Editing a minibinder against a pyridoxamine 5'-phosphate oxidase family protein

A methionine in a surface loop, with an arginine and a lysine in the helix just after it, marks this site on a pyridoxamine 5'-phosphate oxidase family protein from an Anaerolineae bacterium. The binder was a 63-residue minibinder. All structures and outcomes here were computed, and none was measured in an assay.

Target sequence, possibly one domain of the protein: MTSAPHEPRRTRPDIPKEYGIPDDETDMVERGWVVEQLTSARHYWLITSYPDGRPHTVPSWGSWIDNRLYFSGGDMTRHAKNLLVNPTMIAHLESGDRVVIVYGRAERANDLPPDLLARIEADYAVKYGAGEGAQFALIPEKVLAWTTYPNTPTRFLFD

Starting binder: MNEKFDEFMMGLDPFMREKVAEYMEKNGLTPADFKTKEALEDLAHKSGIADMIDLGSLDDIFA

Structure prediction before any mutation:
């Protein structure tokens, strides 16, 4: 099966062999499962950095659409202030047993196409009962995901 | 009517606004109770959102 343009590369994580993670692709997590987890989640744990480098974490509302996480960040929030100085961030889902971790960089979600804006607003309405949109987009660089250790750990690279 | 309170609330995420509203309801408070920077700062602490926001932004609201 060939990937569509802009599909991430699916590989094993770059981890020492002593951890027992297989080299082959046999039990790697499927992209479709990752997309389902990200789209169906109600909360996304955001990790950002204070200007002095200290970590900050908070749960946030969000919507995963077209390989980006659109998430809330009002102007007074600490994570929005942090991202204006250092856009590098992580977002991860709730479970420590069925894991999805997104690494990347944030951008403000300004001037979105009307149809994309409508999709975000519809998802927020379904999940939260609110018509507010998202203020940021996380552009992924890497996703780590697994369900069963050590056979399933999988890395998606967004080159 | 309290424009400073409204500006404060607009700067928050919806989750945080819910926490502020829950605290206010439980304590019988209304927007009219929050006309100073110090009152909004106290509200942020007592509603449990202070660690999630930049309180320095209150200076801009009351400039």
């Amino acid at each position: 099966m060939t990937s569509a343009p802009h599909e991430p590369r699916r590989t094993r994580p770059d981890i020492p062999k002593e951890y027992g993670i297989p080299d082959d692709e046999t039990d790697m997590v499927e992209r479709g499962w990752v997309v389902e987890q990200l789209t169906s989640a109600r909360h996304y744990w955001l990790i950002t950095s204070y200007p002095d480098g200290r970590p900050h974490t908070v749960p946030s509302w969000g919507s995963w659409i077209d390989n980006r996480l659109y998430f809330s960040g009002g102007d007074m929030t600490r994570h929005a202030k942090n991202l204006l100085v250092n856009p590098t961030m992580i977002a991860h889902l709730e479970s420590g047993d069925r894991v999805v971790i997104v690494y990347g960089r944030a951008e403000r979600a300004n001037d979105l196409p009307p149809d994309l804006l409508a999709r975000i607003e519809a998802d927020y309405a379904v999940k939260y009962g609110a018509g507010e949109g998202a203020q940021f987009a996380l552009i992924p660089e890497k996703v780590l995901a697994w369900t069963t250790y050590p056979n399933t750990p999988t890395r998606f690279l967004f080159d | 009517m309290n424009e400073k309170f409204d500006e404060f609330m607009m700067g928050l995420d919806p989750f945080m606004r819910e926490k502020v509203a829950e605290y206010m309801e439980k304590n019988g408070l209304t927007p009219a109770d929050f006309k100073t920077k110090e009152a909004l700062e106290d509200l942020a602490h007592k509603s449990g959102i202070a660690d999630m926001i930049d309180l320095g932004s209150l200076d801009d609201i009351f400039a």

At the start, the target's Met76 lay among the binder's Phe8, Ile53, Ser57 and Leu58, and formed backbone hydrogen bonds with Gly11 and Asp54. Elsewhere, the binder's second helix met the target's Trp61 and Glu132. Each design below made one edit to the working design, meaning the best so far, and was compared with it.

1. D54P: predicted binding deteriorated sharply versus the starting design. The binder's loop residue Asp54 had formed a backbone hydrogen bond with the target's Met76, rested against Arg78 and Lys81, and made a salt bridge with Arg78. The proline variant could not be placed reliably. Proline has neither a charge nor a backbone NH, and it restricts a loop's shape, so any of these could have contributed.

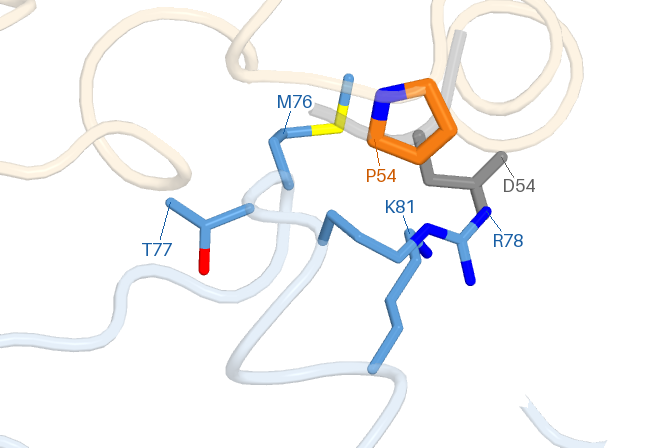
D54P beside the target's Met76, Arg78 and Lys81, with the old side chain gray, the new one orange and target residues blue. Only one of the repeated predictions is pictured each time, with dashes for its possible hydrogen bonds; the text counts only contacts that most of the models share.

2. The predicted outcome for D13E, compared with the working design, was a large loss. Asp13, in a binder loop, had fitted against the target's Ser72, Gly73 and Thr77 and hydrogen-bonded to the backbone of Gly73 and Gly74. With glutamate, the binder's position became uncertain. The charge was unchanged, which suggested that one extra methylene was too much so close to the target's backbone.

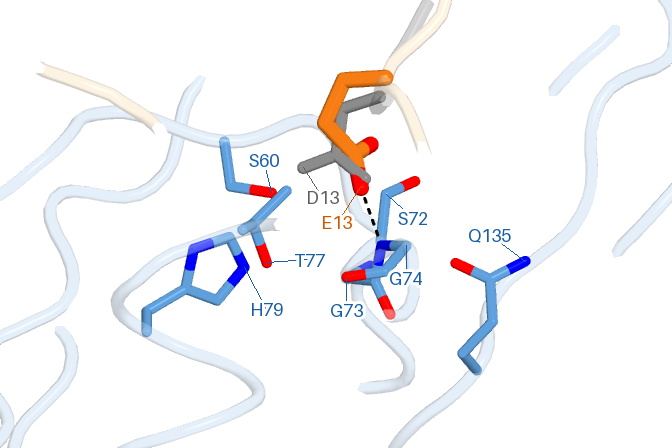
D13E with the target's Ser72, Gly73, Gly74 and Thr77.

3. D13F sent predicted affinity far down. A bulky ring replaced the aspartate that had bonded to the target's Gly73 and Gly74, and no dependable complex emerged. A larger acid and a larger hydrophobe had now both fared badly, so limited room was the simplest shared explanation.

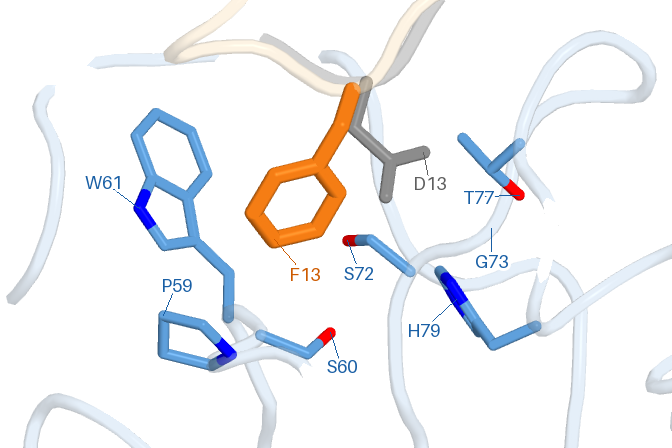
D13F with the target's Trp61, Ser72, Gly73 and Thr77.

4. F8K: modelled binding fell steeply relative to the working design. Phe8, in the binder's first helix, had leaned on the target's Met76, whereas the lysine variant had no well-defined placement. Aromatic rings pair well with methionine's sulfur and nonpolar chain, and a flexible, charged lysine was probably a poor substitute.

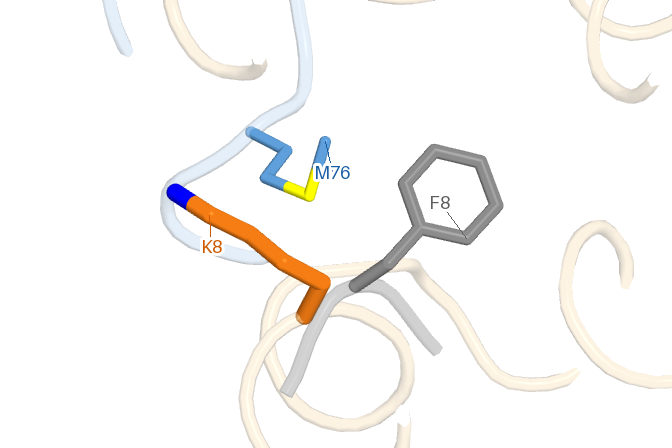
F8K next to the target's Met76.

5. For I53V, the predicted result was a wash. The binder's loop residue Ile53 had touched the target's Met76 and Thr77, and valine, one carbon smaller, kept only Met76. A branched hydrophobe against the methionine seemed sufficient, with the reach to Thr77 adding little. The working design kept isoleucine.

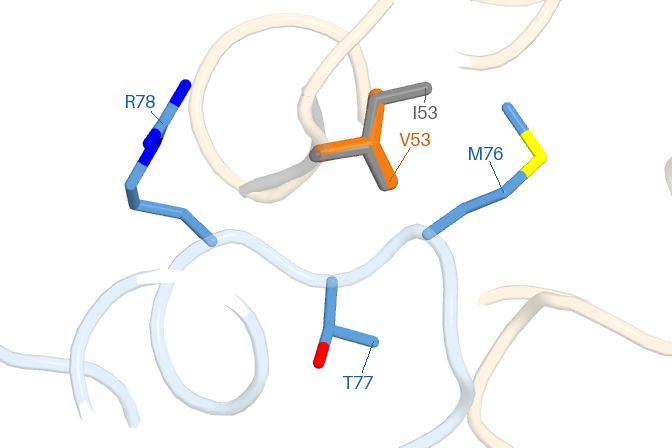
I53V with the target's Met76, Thr77 and Arg78.

6. With L58N, expected affinity dropped far below that of the working design. Leu58, in the binder's fourth helix, had supplied another nonpolar surface for the target's Met76. Asparagine left the binding geometry unresolved. It is close to leucine in size, so the likely problem was a polar amide with nothing to hydrogen-bond to on the methionine side chain.

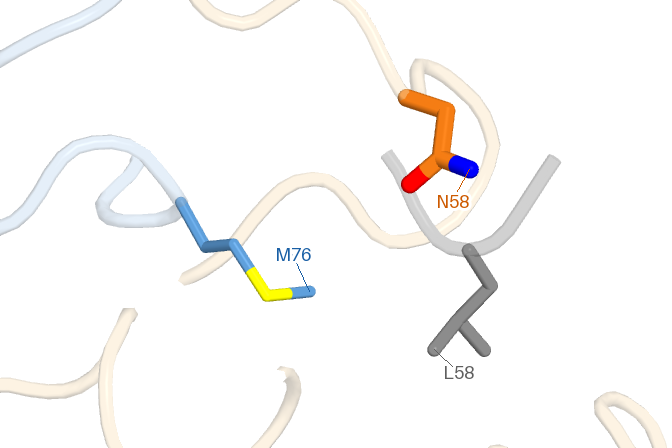
L58N, laid onto the earlier design's pose, beside the target's Met76.

7. S57D: predicted binding held steady. Ser57, also in the binder's fourth helix, had touched the target's Met76 and hydrogen-bonded to Lys81. Aspartate stayed against Met76 and turned the hydrogen bond into a salt bridge, while the binder's Ile53 lost touch with Thr77. Either small polar residue appeared to satisfy the lysine, and the edit was not kept.

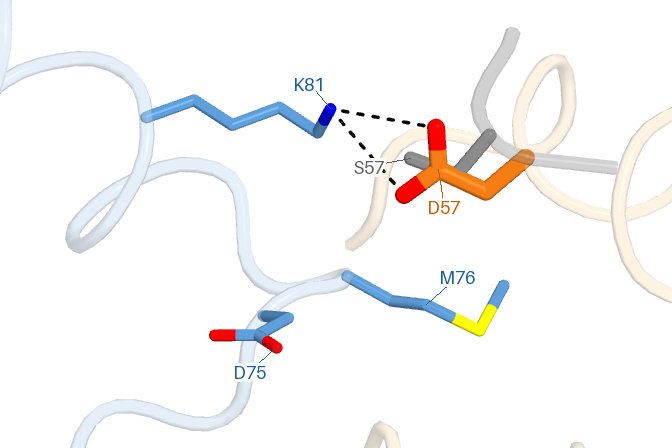
S57D with the target's Asp75, Met76 and Lys81.

8. The computed outcome for S57I, set against the working design, was a heavy loss. Serine's contacts with the target's Met76 and Lys81 gave way to a complex too uncertain to interpret. Isoleucine might seem a natural neighbor for methionine, but it cannot hydrogen-bond to lysine, and its branched side chain may have crowded the spot.

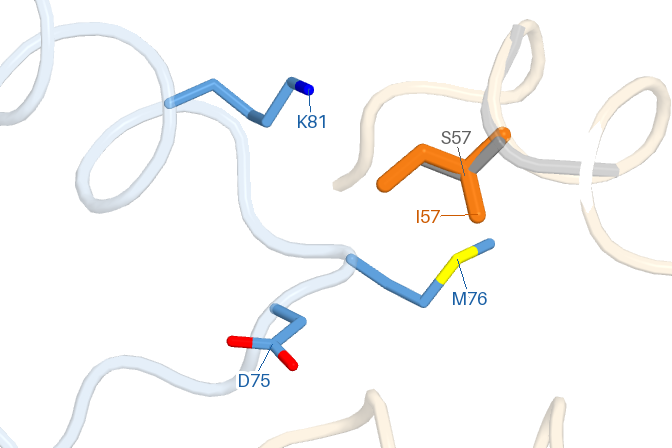
S57I with the target's Asp75, Met76 and Lys81.

9. D54L moved predicted affinity down. Leucine roughly preserved the shape of the binder's Asp54 and, unlike proline, kept a backbone NH, yet the binder could not be positioned with confidence. This pointed to the missing carboxylate, which had paired with the target's Arg78 and lain close to Lys81.

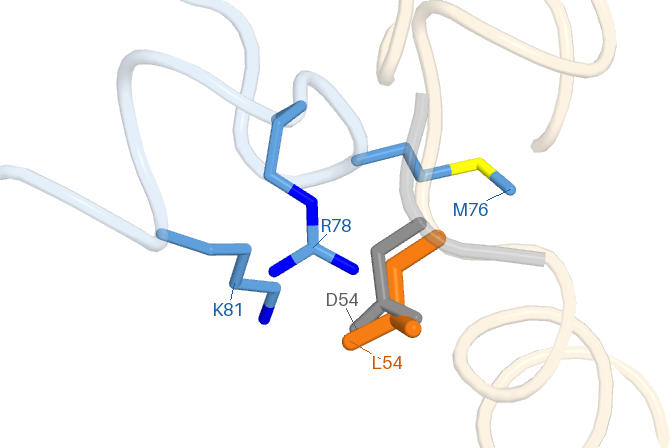
D54L with the target's Met76, Arg78 and Lys81.

10. D54W: modelled binding deteriorated greatly versus the working design. Tryptophan can stack against arginine, but no trustworthy arrangement replaced the salt bridge with the target's Arg78. Every substitution at this position had removed the negative charge and lost ground. The larger losses with proline and tryptophan may have reflected the added costs of rigidity and bulk.

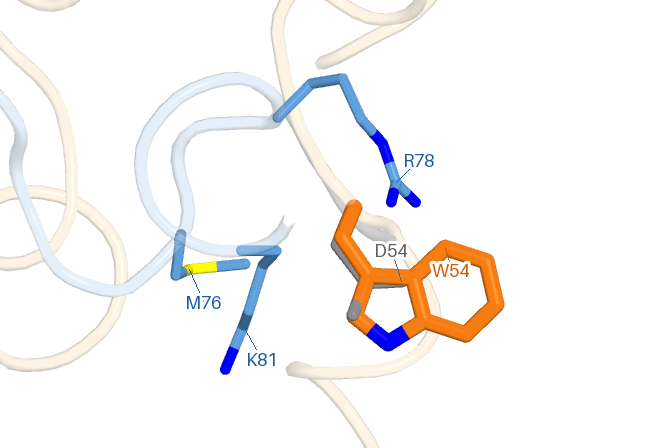
D54W with the target's Met76, Arg78 and Lys81.

11. The predicted outcome for L58F was essentially a tie. Phenylalanine lay against the target's Met76 as leucine had, although the binder's Ile53 slipped away from Thr77. Taken with L58N, this suggested that position 58 needed a hydrophobic side chain but allowed some latitude in shape. Leucine stayed.

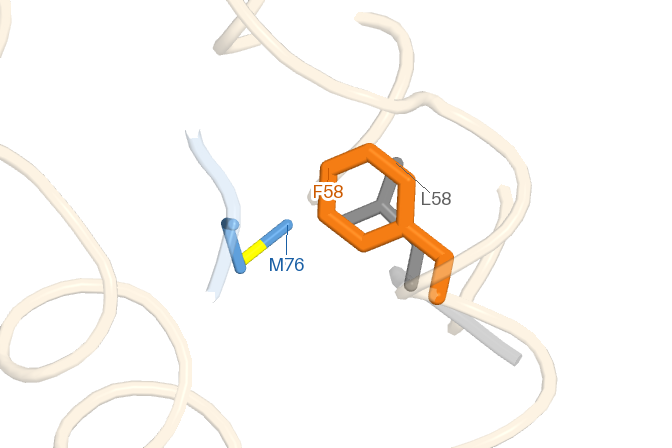
L58F next to the target's Met76.

12. F15W moved predicted affinity up. Phe15, in the binder's second helix, had only grazed the target's Trp61, and the tryptophan instead brushed the strand residues Val58 and Pro59. A broader ring could plausibly cover more of this nonpolar patch, though such light contacts did not fully explain the gain. The edit was carried forward into the working design.

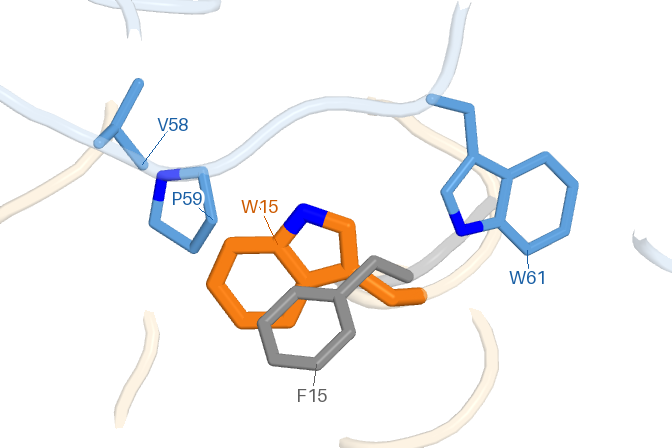
F15W with the target's Val58, Pro59 and Trp61.

13. I53Y: predicted binding weakened versus the new working design. Isoleucine had sat against the target's Met76 and Thr77, but tyrosine merely skimmed Arg78, and the interface shifted. The binder's Trp15 gained contact with Trp61, Asp54 a hydrogen bond to Tyr50, and Ser57 a backbone hydrogen bond to Lys81. In exchange, the binder's Phe8 left Met76, Asp13 left Thr77, and Met52 lost its backbone hydrogen bond with Arg78. Since valine had been tolerated, the ring was probably too large to sit beside the methionine.

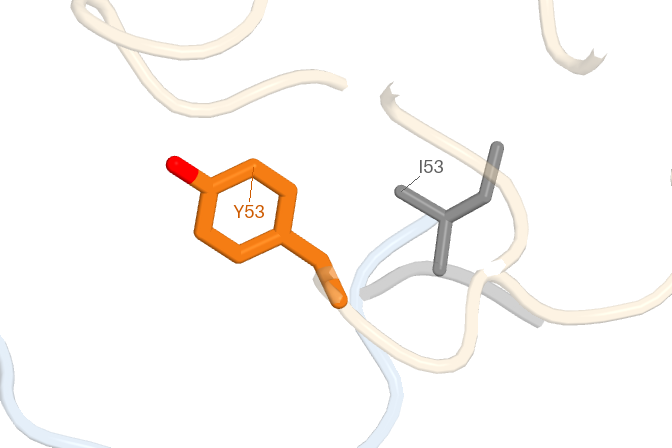
I53Y, with the old binder laid onto the new pose and no target residue near enough to be drawn.

14. For P14F, the computed outcome against the working design was a loss. Pro14, at the start of the binder's second helix, had rested on the target's Trp61, and the phenylalanine variant gave no reliable placement. Proline both suits a helix's first turn and stacks compactly on aromatic rings, so the edit may have disturbed local shape as well as fit.

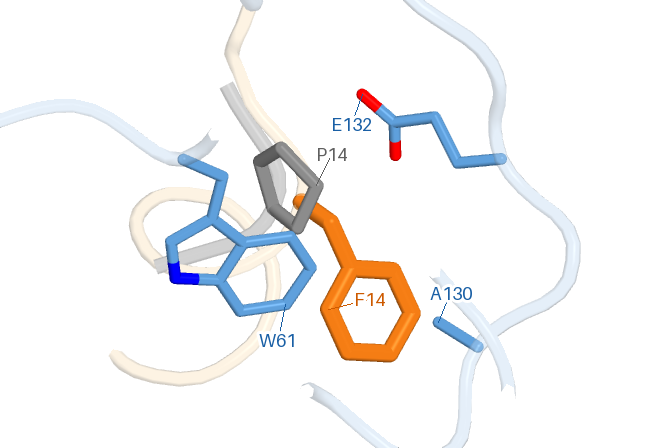
P14F with the target's Trp61, Ala130 and Glu132.

15. With S57F, expected affinity went sharply down. The small serine that had touched the target's Met76 and bonded to Lys81 became a large nonpolar ring, and the modelled complex was again uncertain. As with isoleucine, extra bulk and the loss of a partner for the lysine were both plausible causes.

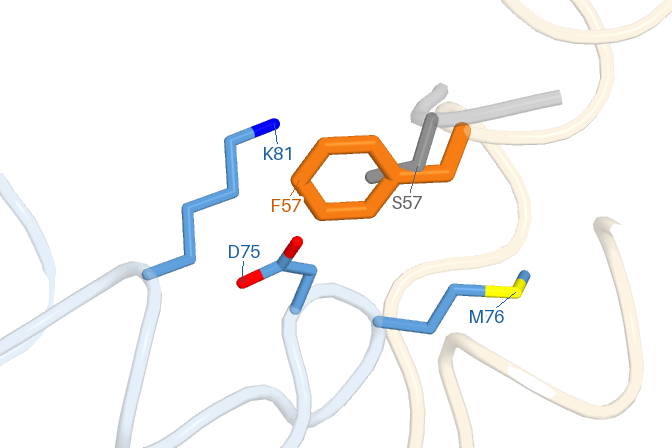
S57F with the target's Asp75, Met76 and Lys81.

16. D51N: modelled binding declined relative to the working design. The binder's loop residue Asp51 had made only glancing contact with the target's His56, and asparagine did the same, while the binder's Trp15 gained contact with Trp61. These contacts did not explain the decline. The negative charge may have mattered at longer range, or to the binder's own structure.

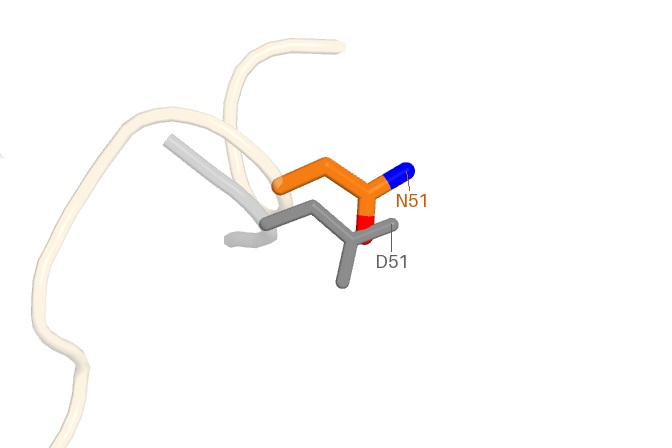
D51N, with no target residue close enough to be drawn.

17. The predicted outcome for D13S, compared with the working design, was a large gain. Aspartate had pressed on the target's Ser72 and Thr77 and hydrogen-bonded to the backbone of Gly73 and Gly74. Serine gave up those bonds and only lightly touched Ser72, Gly74, Thr77 and His79. Nearby, the binder's Pro14 now reached Ser72, and Trp15 settled on Pro59 and Trp61. Farther away, the binder's Asp54 no longer lay snugly against Arg78, and Ile61 left Met76. In keeping with the glutamate and phenylalanine results, a smaller residue probably relieved a tight spot and let the second helix seat better. The edit joined F15W in the working design.

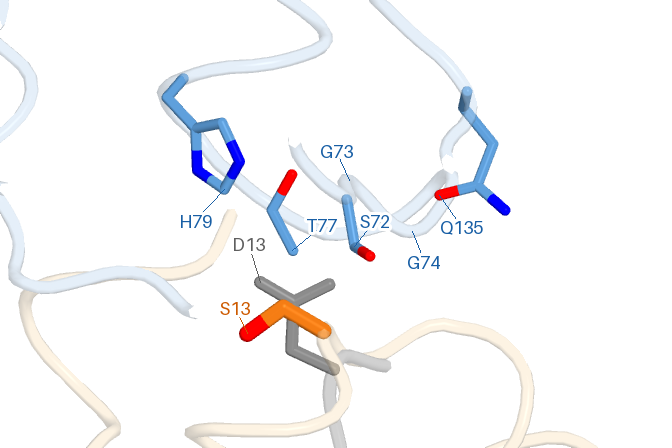
D13S with the target's Ser72, Gly73, Gly74, Thr77 and His79.

18. D51E left predicted affinity about level. Glutamate, like aspartate, only brushed the target's His56. Together with D51N, this hinted that charge mattered more than length at position 51, although those edits were made on different working designs. Aspartate was retained.

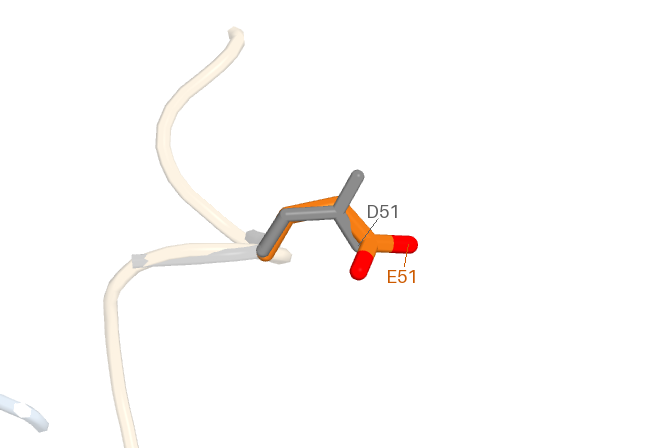
D51E, with no target residue within drawing range.

The best design overall carried F15W and D13S. It was predicted to bind far better than the starting design, and its interface was modelled with confidence.

Final binder: MNEKFDEFMMGLSPWMREKVAEYMEKNGLTPADFKTKEALEDLAHKSGIADMIDLGSLDDIFA

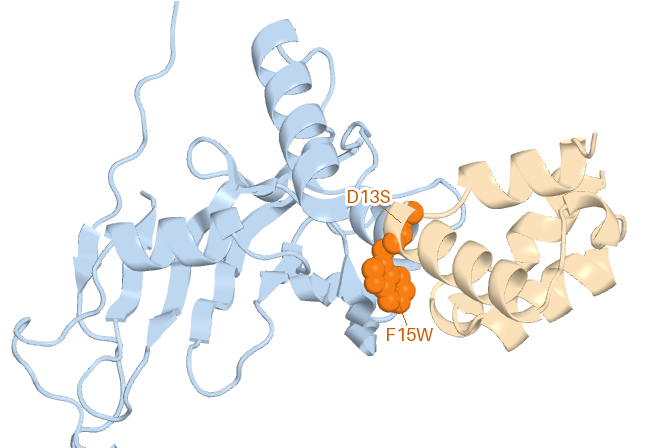
The whole final complex, with the target pale blue, the binder pale orange and the side chains changed by D13S and F15W as orange spheres.

The predictions favored a binder that enclosed the target's Met76 with hydrophobic side chains: phenylalanine at position 8, a compact isoleucine or valine at 53, and leucine or phenylalanine at 58. Backbone hydrogen bonds from the binder's Gly11, Met52 and Asp54 held the same stretch of the target. Lysine at 8, tyrosine at 53 and asparagine at 58 were all disfavored.

Facing the target's Arg78 and Lys81, the predictions favored aspartate at binder position 54, which formed salt bridges with both in the final design, and a small polar serine or aspartate at 57. Nonpolar replacements at either position were costly. An acid also seemed preferable at 51, despite its scant contact.

Near the target's Ser72 to Gly74, the predictions favored a small serine at binder position 13, even at the price of hydrogen bonds, and disfavored anything tried that was larger than aspartate. Beside it, they favored keeping Pro14 on the target's Trp61 and placing a broad tryptophan at 15 over Pro59 and Trp61. The binder's Met16 against Thr77, Arg17 paired with Glu132, and Glu18 against Trp61 completed the modelled interface, but these were never edited, so their importance remained untested.